# Reshaping a minibinder against a Flavobacterium lipocalin

The starting design is an 81-residue minibinder with four strands followed by helices, and its target is a lipocalin family protein from Flavobacterium.

Target sequence: MKKIIVLILFVSLGCSDSEDNSNGLMMNKIVGDWKLVGYYDDEEDPETGLNYHTVENGFETTFRQNKTFETTFIPSGTYSGKFNIANDSILTFNYATTPSGISNPERFKILILNDNVLEYVAPGAIFGPQLRLEKINNP

Starting binder: MIKRKTLESKLPDGSKLKVKVRYDTETGILEVLMLYDKPDQDLFMFFSSKDVEKFKNSPYFQALPEEAQELVLKLIEEVMQ

Structure prediction before any mutation:
Amino acid sequence: MKKIIVLILFVSLGCSDSEDNSNGLMMNKIVGDWKLVGYYDDEEDPETGLNYHTVENGFETTFRQNKTFETTFIPSGTYSGKFNIANDSILTFNYATTPSGISNPERFKILILNDNVLEYVAPGAIFGPQLRLEKINNP
Amino acid sequence: MIKRKTLESKLPDGSKLKVKVRYDTETGILEVLMLYDKPDQDLFMFFSSKDVEKFKNSPYFQALPEEAQELVLKLIEEVMQ
């Protein structure tokens, strides 16, 4: 009795794996290639009256099943590292090499994630932007 | 208090630069949003920090031609006064 209870407690104490169940559903949706198509901020577009602004040739980010990413969000190349999604809402980028002037890790709050749309924003950002990425055509 | 300025410019090579600068005088946070449409590459860039020197040393700033760098720094100085 006492030995079995202690073994169960040690397994329970070391277990972070149960948190991956919700991440599995998010992983199915986020894995793929994504392109920035627009952003929301605190200014209206004078032609539409909306706080949404389109971007024609935005950056691209790839999320892979093994929890790695590559992105062109940062100029002068492609940056890579590992990502994580916690609490079904916190997207964390851990850059393999810290880009100059960028916080590492970098965290965003996911507001929308479905099969075709990813929207996220820096938590606590005063001015925005809330980014809208769309999944790139994959055959 | 939140100070903000926007710059839109066409550069001599035909590229387009749009910069939104926002500065919160209470927190000291500077935010810079840039859309830079180069002939061979379009860039969307966002920077947020209390440390303006981090922006000047960032790949976002260094990706700009010198003329654009001067415009952006002037815009930042105007908002931070």
């Amino acid at each position: 009795m006492k030995k079995i209870i202690v073994l169960i407690l040690f397994v329970s104490l070391g277990c972070s794996d149960s948190e991956d169940n919700s991440n599995g559903l998010m992983m199915n949706k986020i894995v793929g290639d994504w392109k920035l198509v627009g952003y929301y901020d605190d200014e209206e577009d004078p032609e539409t009256g909306l706080n949404y602004h389109t971007v024609e040739n935005g950056f691209e980010t790839t999320f892979r099943q093994n929890k790695t990413f590559e992105t062109t969000f940062i100029p002068s190349g492609t940056y890579s590292g590992k990502f994580n999604i916690a609490n079904d809402s916190i997207l964390t980028f851990n850059y393999a090499t810290t880009p100059s002037g960028i916080s590492n890790p970098e965290r965003f709050k996911i507001l929308i994630l479905n099969d075709n749309v990813l929207e996220y924003v820096a938590p606590g950002a005063i001015f925005g932007p809330q980014l809208r990425l769309e999944k790139i055509n994959n055959p | 208090m939140i100070k903000r300025k926007t710059l839109e410019s066409k550069l001599p090579d035909g590229s387009k630069l749009k910069v939104k600068v926002r500065y919160d005088t209470e927190t000291g946070i500077l935010e810079v949003l840039m859309l830079y449409d180069k002939p061979d590459q379009d860039l969307f860039m966002f920077f947020s920090s209390k440390d303006v020197e981090k922006f000047k040393n960032s790949p976002y700033f260094q990706a700009l031609p010198e003329e654009a760098q001067e415009l952006v720094l002037k815009l930042i100085e105007e908002v931070m006064q």

Binder R4, K20 and R22 form salt bridges with the target's acidic D41–E43 loop. Binder L33, L35 and F44 rest against target Y39, while the second helix meets target I74 and P75. All structures and binding effects here are computed, and none has been tested experimentally.

Every change is to the binder, and the residues it contacts are the target's. The parent sequence is the best design so far.

## Mutant 1

Problem: Loop residue T27 grazes target I126. E31 hydrogen-bonds to F127's backbone, L35 contacts Y39 and V55, and D42 hydrogen-bonds to N57. What follows from T27→R, E31→F, L35→I and D42→L?

Solution: The mutant is predicted to bind worse and has no reliable pose. Removing polar anchors may contribute, but no single change can be blamed.

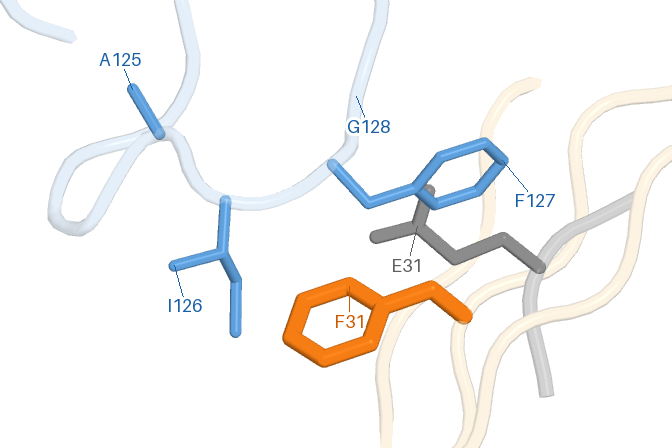
E31→F beside target I126 and F127, with the old side chain gray, the new one orange and target residues blue. Throughout, dashed lines are the polar contacts of just the one model drawn; a bond that most other predictions lack is treated as absent in the text.

## Mutant 2

Problem: Strand residues L35 and F44 share target Y39, with F44 also reaching L36, F59 and L131. Helical K54 brushes G101. How do L35→H, F44→L and K54→F fare?

Solution: This is expected to be a stronger binder and becomes the parent sequence. The pose shifts: H35 keeps Y39, L44 keeps L36 and Y39, and F54 settles against G101. Glycine's exposed backbone may suit a flat ring.

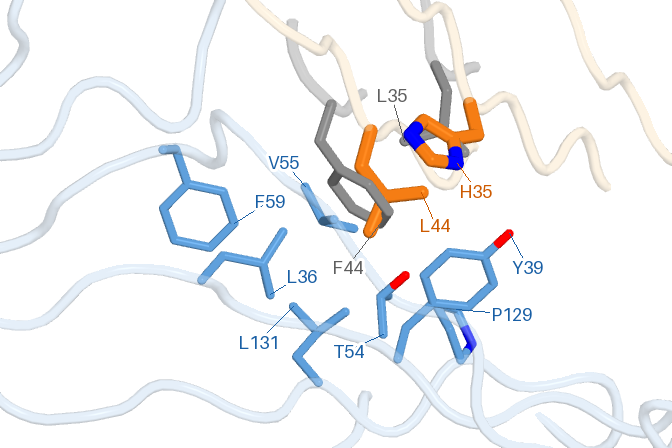
F44→L and L35→H near target L36, Y39 and V55.

## Mutant 3

Problem: L44 lies against target L36 and Y39, loop residue S58 skims S100, and helical P59 contacts I74 and P75. What do L44→R, S58→N and P59→L do?

Solution: Binding is predicted to be worse. The binder shifts, with R44 and N58 engaging the target's N-terminal segment and L59 hardly touching S100. Arginine's charge may fit poorly on the hydrophobic L36 patch.

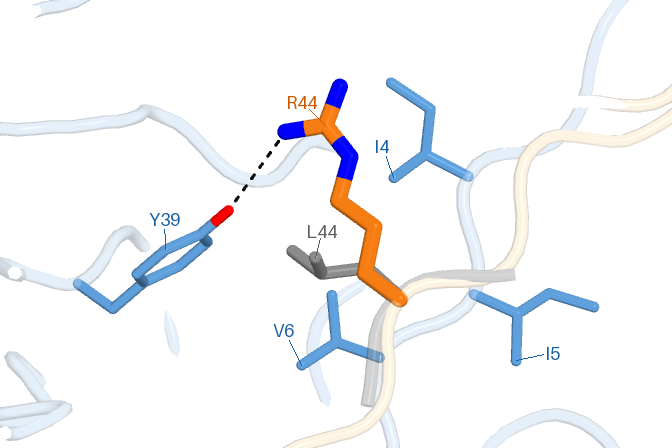
L44→R near target I4, I5 and Y39, with the old binder overlaid on the new pose.

## Mutant 4

Problem: R4, on the first strand, pairs with target D42. L44 and P59 make the contacts just described. What about R4→N, L44→M and P59→M?

Solution: A weaker binder is expected, with no dependable pose. Asparagine cannot form the salt bridge, though either methionine could also matter.

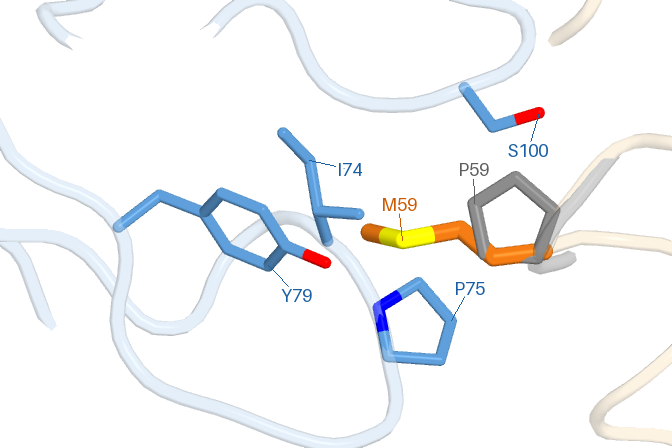
P59→M near target I74 and P75, overlaid on the parent's pose.

## Mutant 5

Problem: I2 has no steady partner, R4 bridges to target D42, and F54 covers G101. Do I2→V, R4→F and F54→I help?

Solution: No, the mutant is predicted to bind worse. None of the new residues holds a contact, so losing the charge pair, the ring's packing or both is a plausible cause.

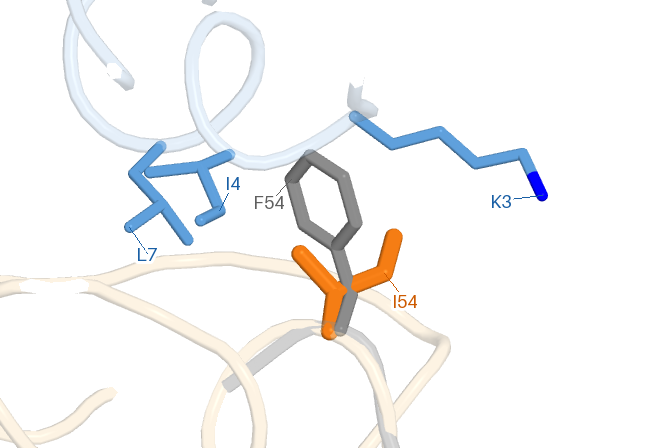
F54→I near target K3, I4 and L7, with the old binder overlaid on the new pose.

## Mutant 6

Problem: On the strands, K18 grazes target H53, R22 engages D42 and F127, and H35 contacts Y39. Loop residue Q41 brushes N57. How do K18→A, R22→F, H35→V and Q41→T fare?

Solution: Expect a weaker binder. In a shifted pose, F22 meets I126 and F127, T41 meets I5, and A18 and V35 lack steady partners. The added hydrophobic packing may not repay the lost salt bridge and Y39 contact.

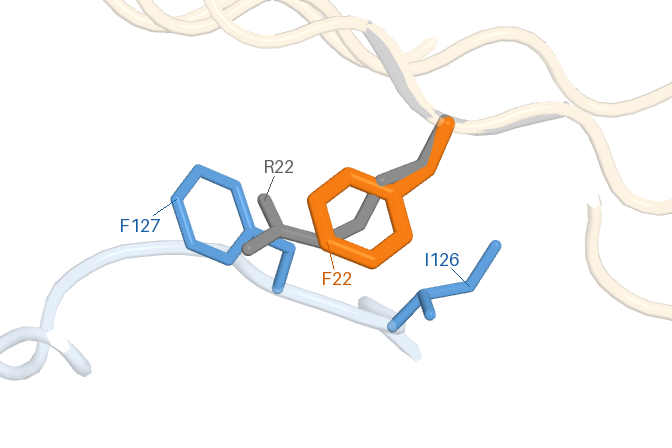
R22→F beside target I126 and F127, with the old binder overlaid on the new pose.

## Mutant 7

Problem: E31, on the third strand, leans on target F127. What does E31→D do alone?

Solution: It is predicted to bind worse. D31 still touches F127, while binder Y60 loses I74. A shorter acid probably offers the aromatic ring less nonpolar surface.

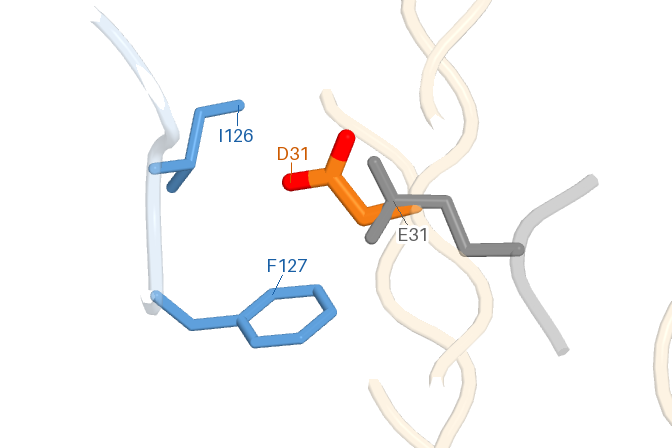
E31→D beside target I126 and F127.

## Mutant 8

Problem: Strand residue L33 contacts target D41 and P129, and helical Y60 spans I74, P75 and I102. What comes of L33→I and Y60→G?

Solution: A far weaker binder is expected, and no trustworthy pose emerges. Glycine removes the ring and can destabilize a helix, making it the likelier culprit, though it is not tested alone.

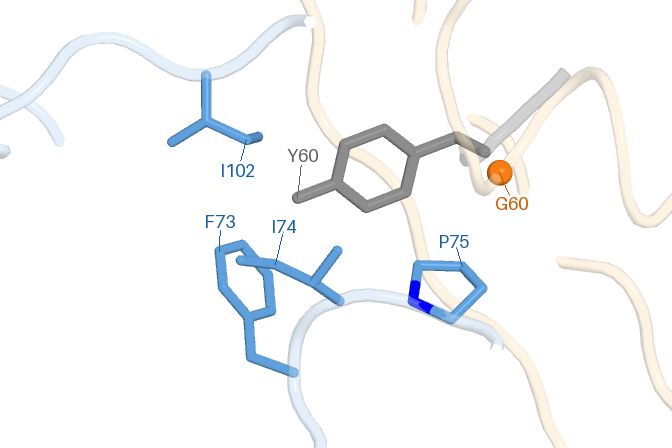
Y60→G near target I74, P75 and I102, overlaid on the parent's pose.

## Mutant 9

Problem: R4 pairs with target D42, and Y60 sits on I74, P75 and I102. How do R4→E and Y60→F fare?

Solution: The mutant is predicted to bind worse, and its placement is uncertain. Glutamate may be repelled by the target's acidic loop.

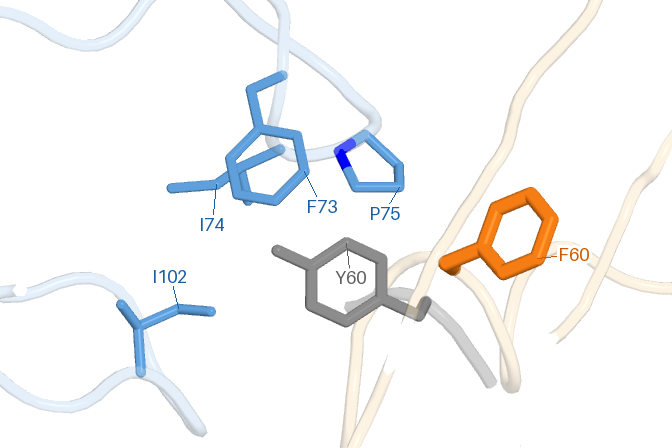
Y60→F near target F73, I74, P75 and I102, overlaid on the parent's pose.

## Mutant 10

Problem: Strand residues E8 and M45 lack steady partners, E31 touches target F127, and Y60 occupies the I74 patch. What follows from E8→Y, E31→D, M45→Y and Y60→F?

Solution: Predicted to bind better, this becomes the parent sequence. Y8 reaches P46, Y45 hydrogen-bonds to G101's backbone, F60 adds F73, and D31 keeps F127. Since E31→D is unfavorable alone, the newly engaged rings probably supply the gain.

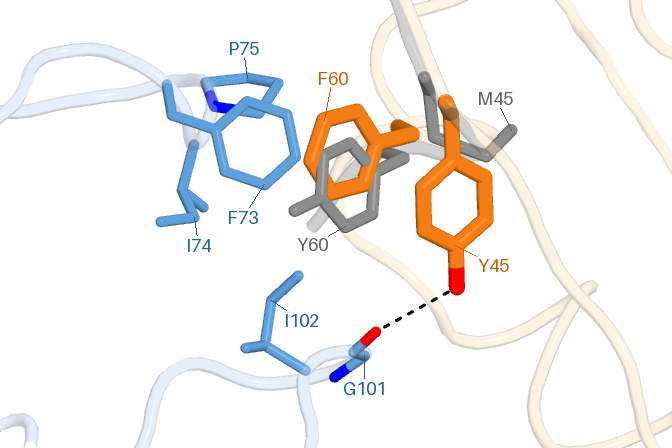
Y60→F and M45→Y near target F73, I74 and G101.

## Mutant 11

Problem: K20 bridges to target D41 and D42, and R22 contacts F127. In the loop, P39's backbone bonds to N57 and Q41 bonds to T72's backbone. What about K20→L, R22→F, P39→I and Q41→E?

Solution: Binding is predicted to be far worse, with no reliable pose. Removing positive charges and adding a negative one probably suits this acidic surface badly.

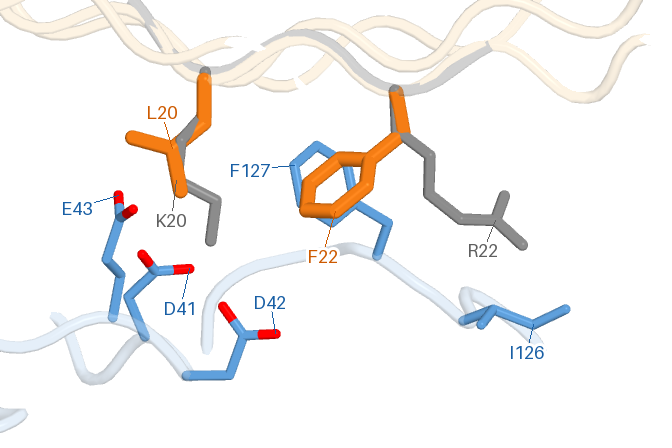
K20→L and R22→F near target D41–E43 and F127, overlaid on the parent's pose.

## Mutant 12

Problem: D31 rests against target F127. What does D31→Y do alone?

Solution: The mutant is expected to be a stronger binder and is carried forward. Y31 covers both I126 and F127, suggesting that a ring suits this hydrophobic loop better than an acid. Binder R22 gains a salt bridge to E43, while R4 loses its own to D42.

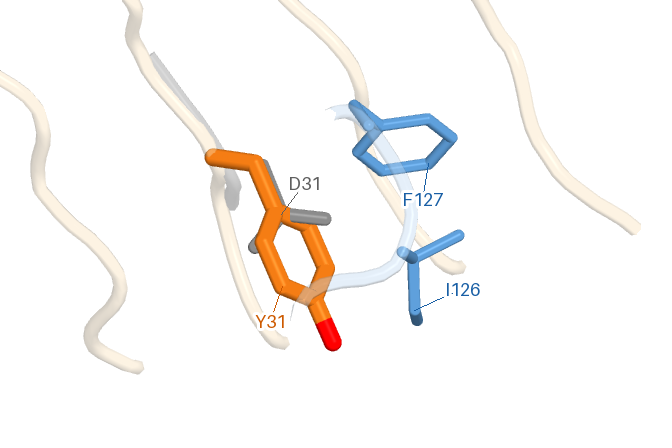
D31→Y beside target I126 and F127.

## Mutant 13

Problem: Y8 touches target P46, H35 hydrogen-bonds to Y39, L44 contacts L36 and Y39, and F60 covers F73–P75 and I102. What if Y8→E, H35→L, L44→F and F60→Y restore the starting residues?

Solution: A far weaker binder is expected. E8 loses P46 and L35 lacks the hydrogen bond, although F44 adds packing and Y60 adds bonds to the target backbone. The contacts do not readily explain so large a drop.

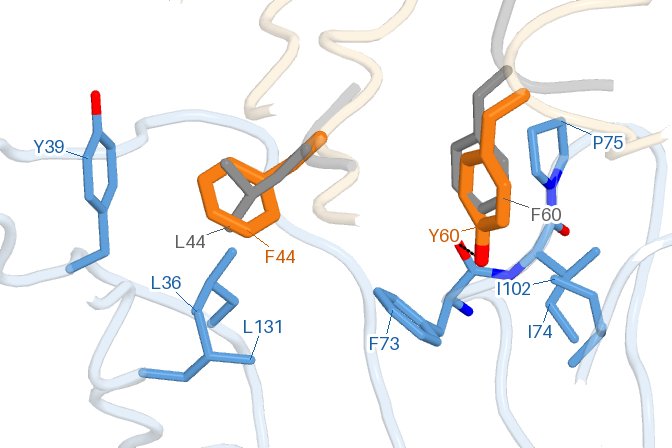
F60→Y and L44→F near target L36, Y39, F73 and I74.

## Mutant 14

Problem: Strand residue I29 has no steady partner, while P59 touches target I74, P75 and S100. How do I29→L and P59→L fare?

Solution: The pair is predicted to bind better and enters the parent sequence. L29 remains unengaged, but L59 meets P99 and forms a backbone hydrogen bond with S100. Leucine's backbone NH, which proline lacks, may help, although mutant 3 suggests that context matters.

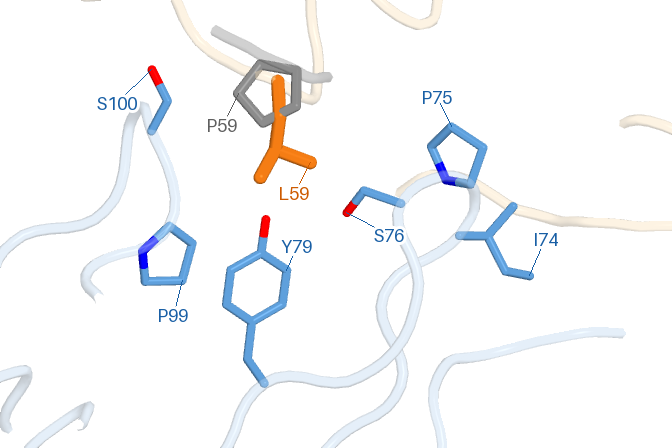
P59→L near target I74, P75, P99 and S100.

## Mutant 15

Problem: Strand residue L7 has no steady partner, D37 sits near the like-charged target E56, and loop residue K38 grazes N57. What do L7→V, D37→K and K38→R do?

Solution: This is expected to be a stronger binder and becomes the parent sequence. V7 stays unengaged, K37 skims T54, and R38 hydrogen-bonds to N57 and I74's backbone. Relieved repulsion and a better-anchored loop are both plausible reasons.

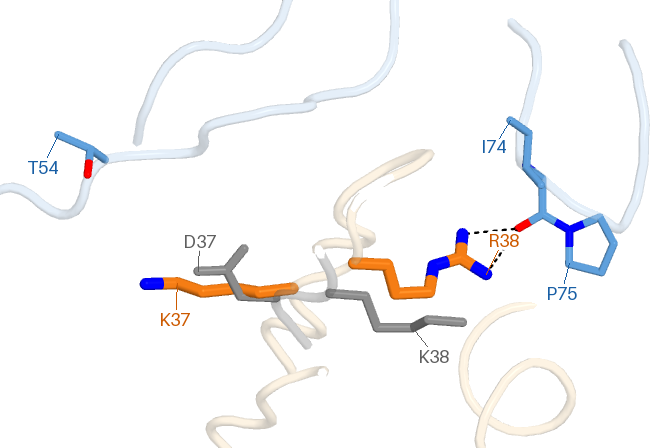
K38→R and D37→K near target T54, I74 and P75.

## Mutant 16

Problem: Q41 hydrogen-bonds to the backbone of target T72 and I74, D42 to that of E56 and N57, and F54 covers G101. What comes of Q41→N, D42→Y and F54→M?

Solution: The mutant is predicted to bind far worse. M54 contacts G101 and I102, but N41 disengages, Y42 only brushes the surface, and binder R38 loses its hydrogen bonds. The loop's network probably depends on precise side-chain length and shape.

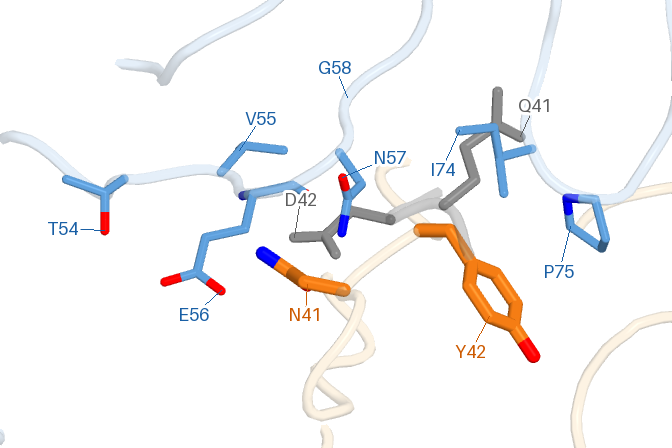
D42→Y and Q41→N near target E56, N57 and I74.

## What this target wants

Mutant 15 is the best design overall, with a confidently modeled interface, and is predicted to bind far better than the start.

Final binder: MIKRKTVYSKLPDGSKLKVKVRYDTETGLLYVLMHYKRPDQDLLYFFSSKDVEFFKNSLFFQALPEEAQELVLKLIEEVMQ

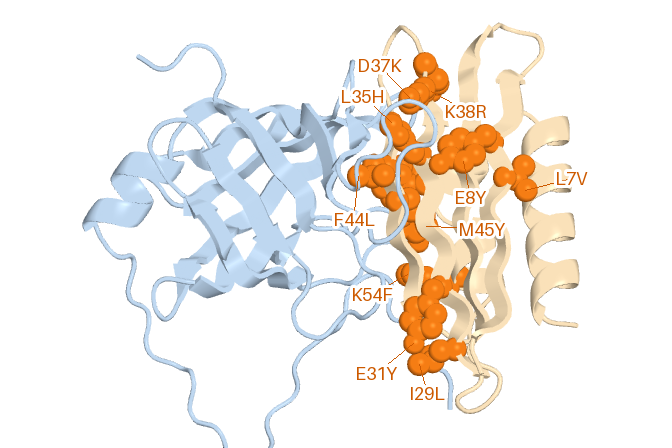
The final complex, with the target pale blue, the binder pale orange and side chains that differ from the start as orange spheres.

The predictions favor basic residues at binder positions 18, 20 and 22, facing target D41–E43, and tyrosine at 31, against target I126 and F127. Only position 31 is changed alone, so the other preferences rest on combined changes.

The favored design meets target Y39 with H35 and L44, and the F73, P99 and I102 region with hydrophobic L59 and F60. Its Y45 and F54 rings cover target G101, Y8 touches target P46, and F46 lies along target F127–P129. Polar R38, Q41 and D42 fasten the binder loop to target E56, N57, T72 and I74.

The models argue against acids at binder positions 4, 31 and 37, hydrophobic replacements at 20, 22 and 42, arginine at 44, glycine at 60, and shortening Q41.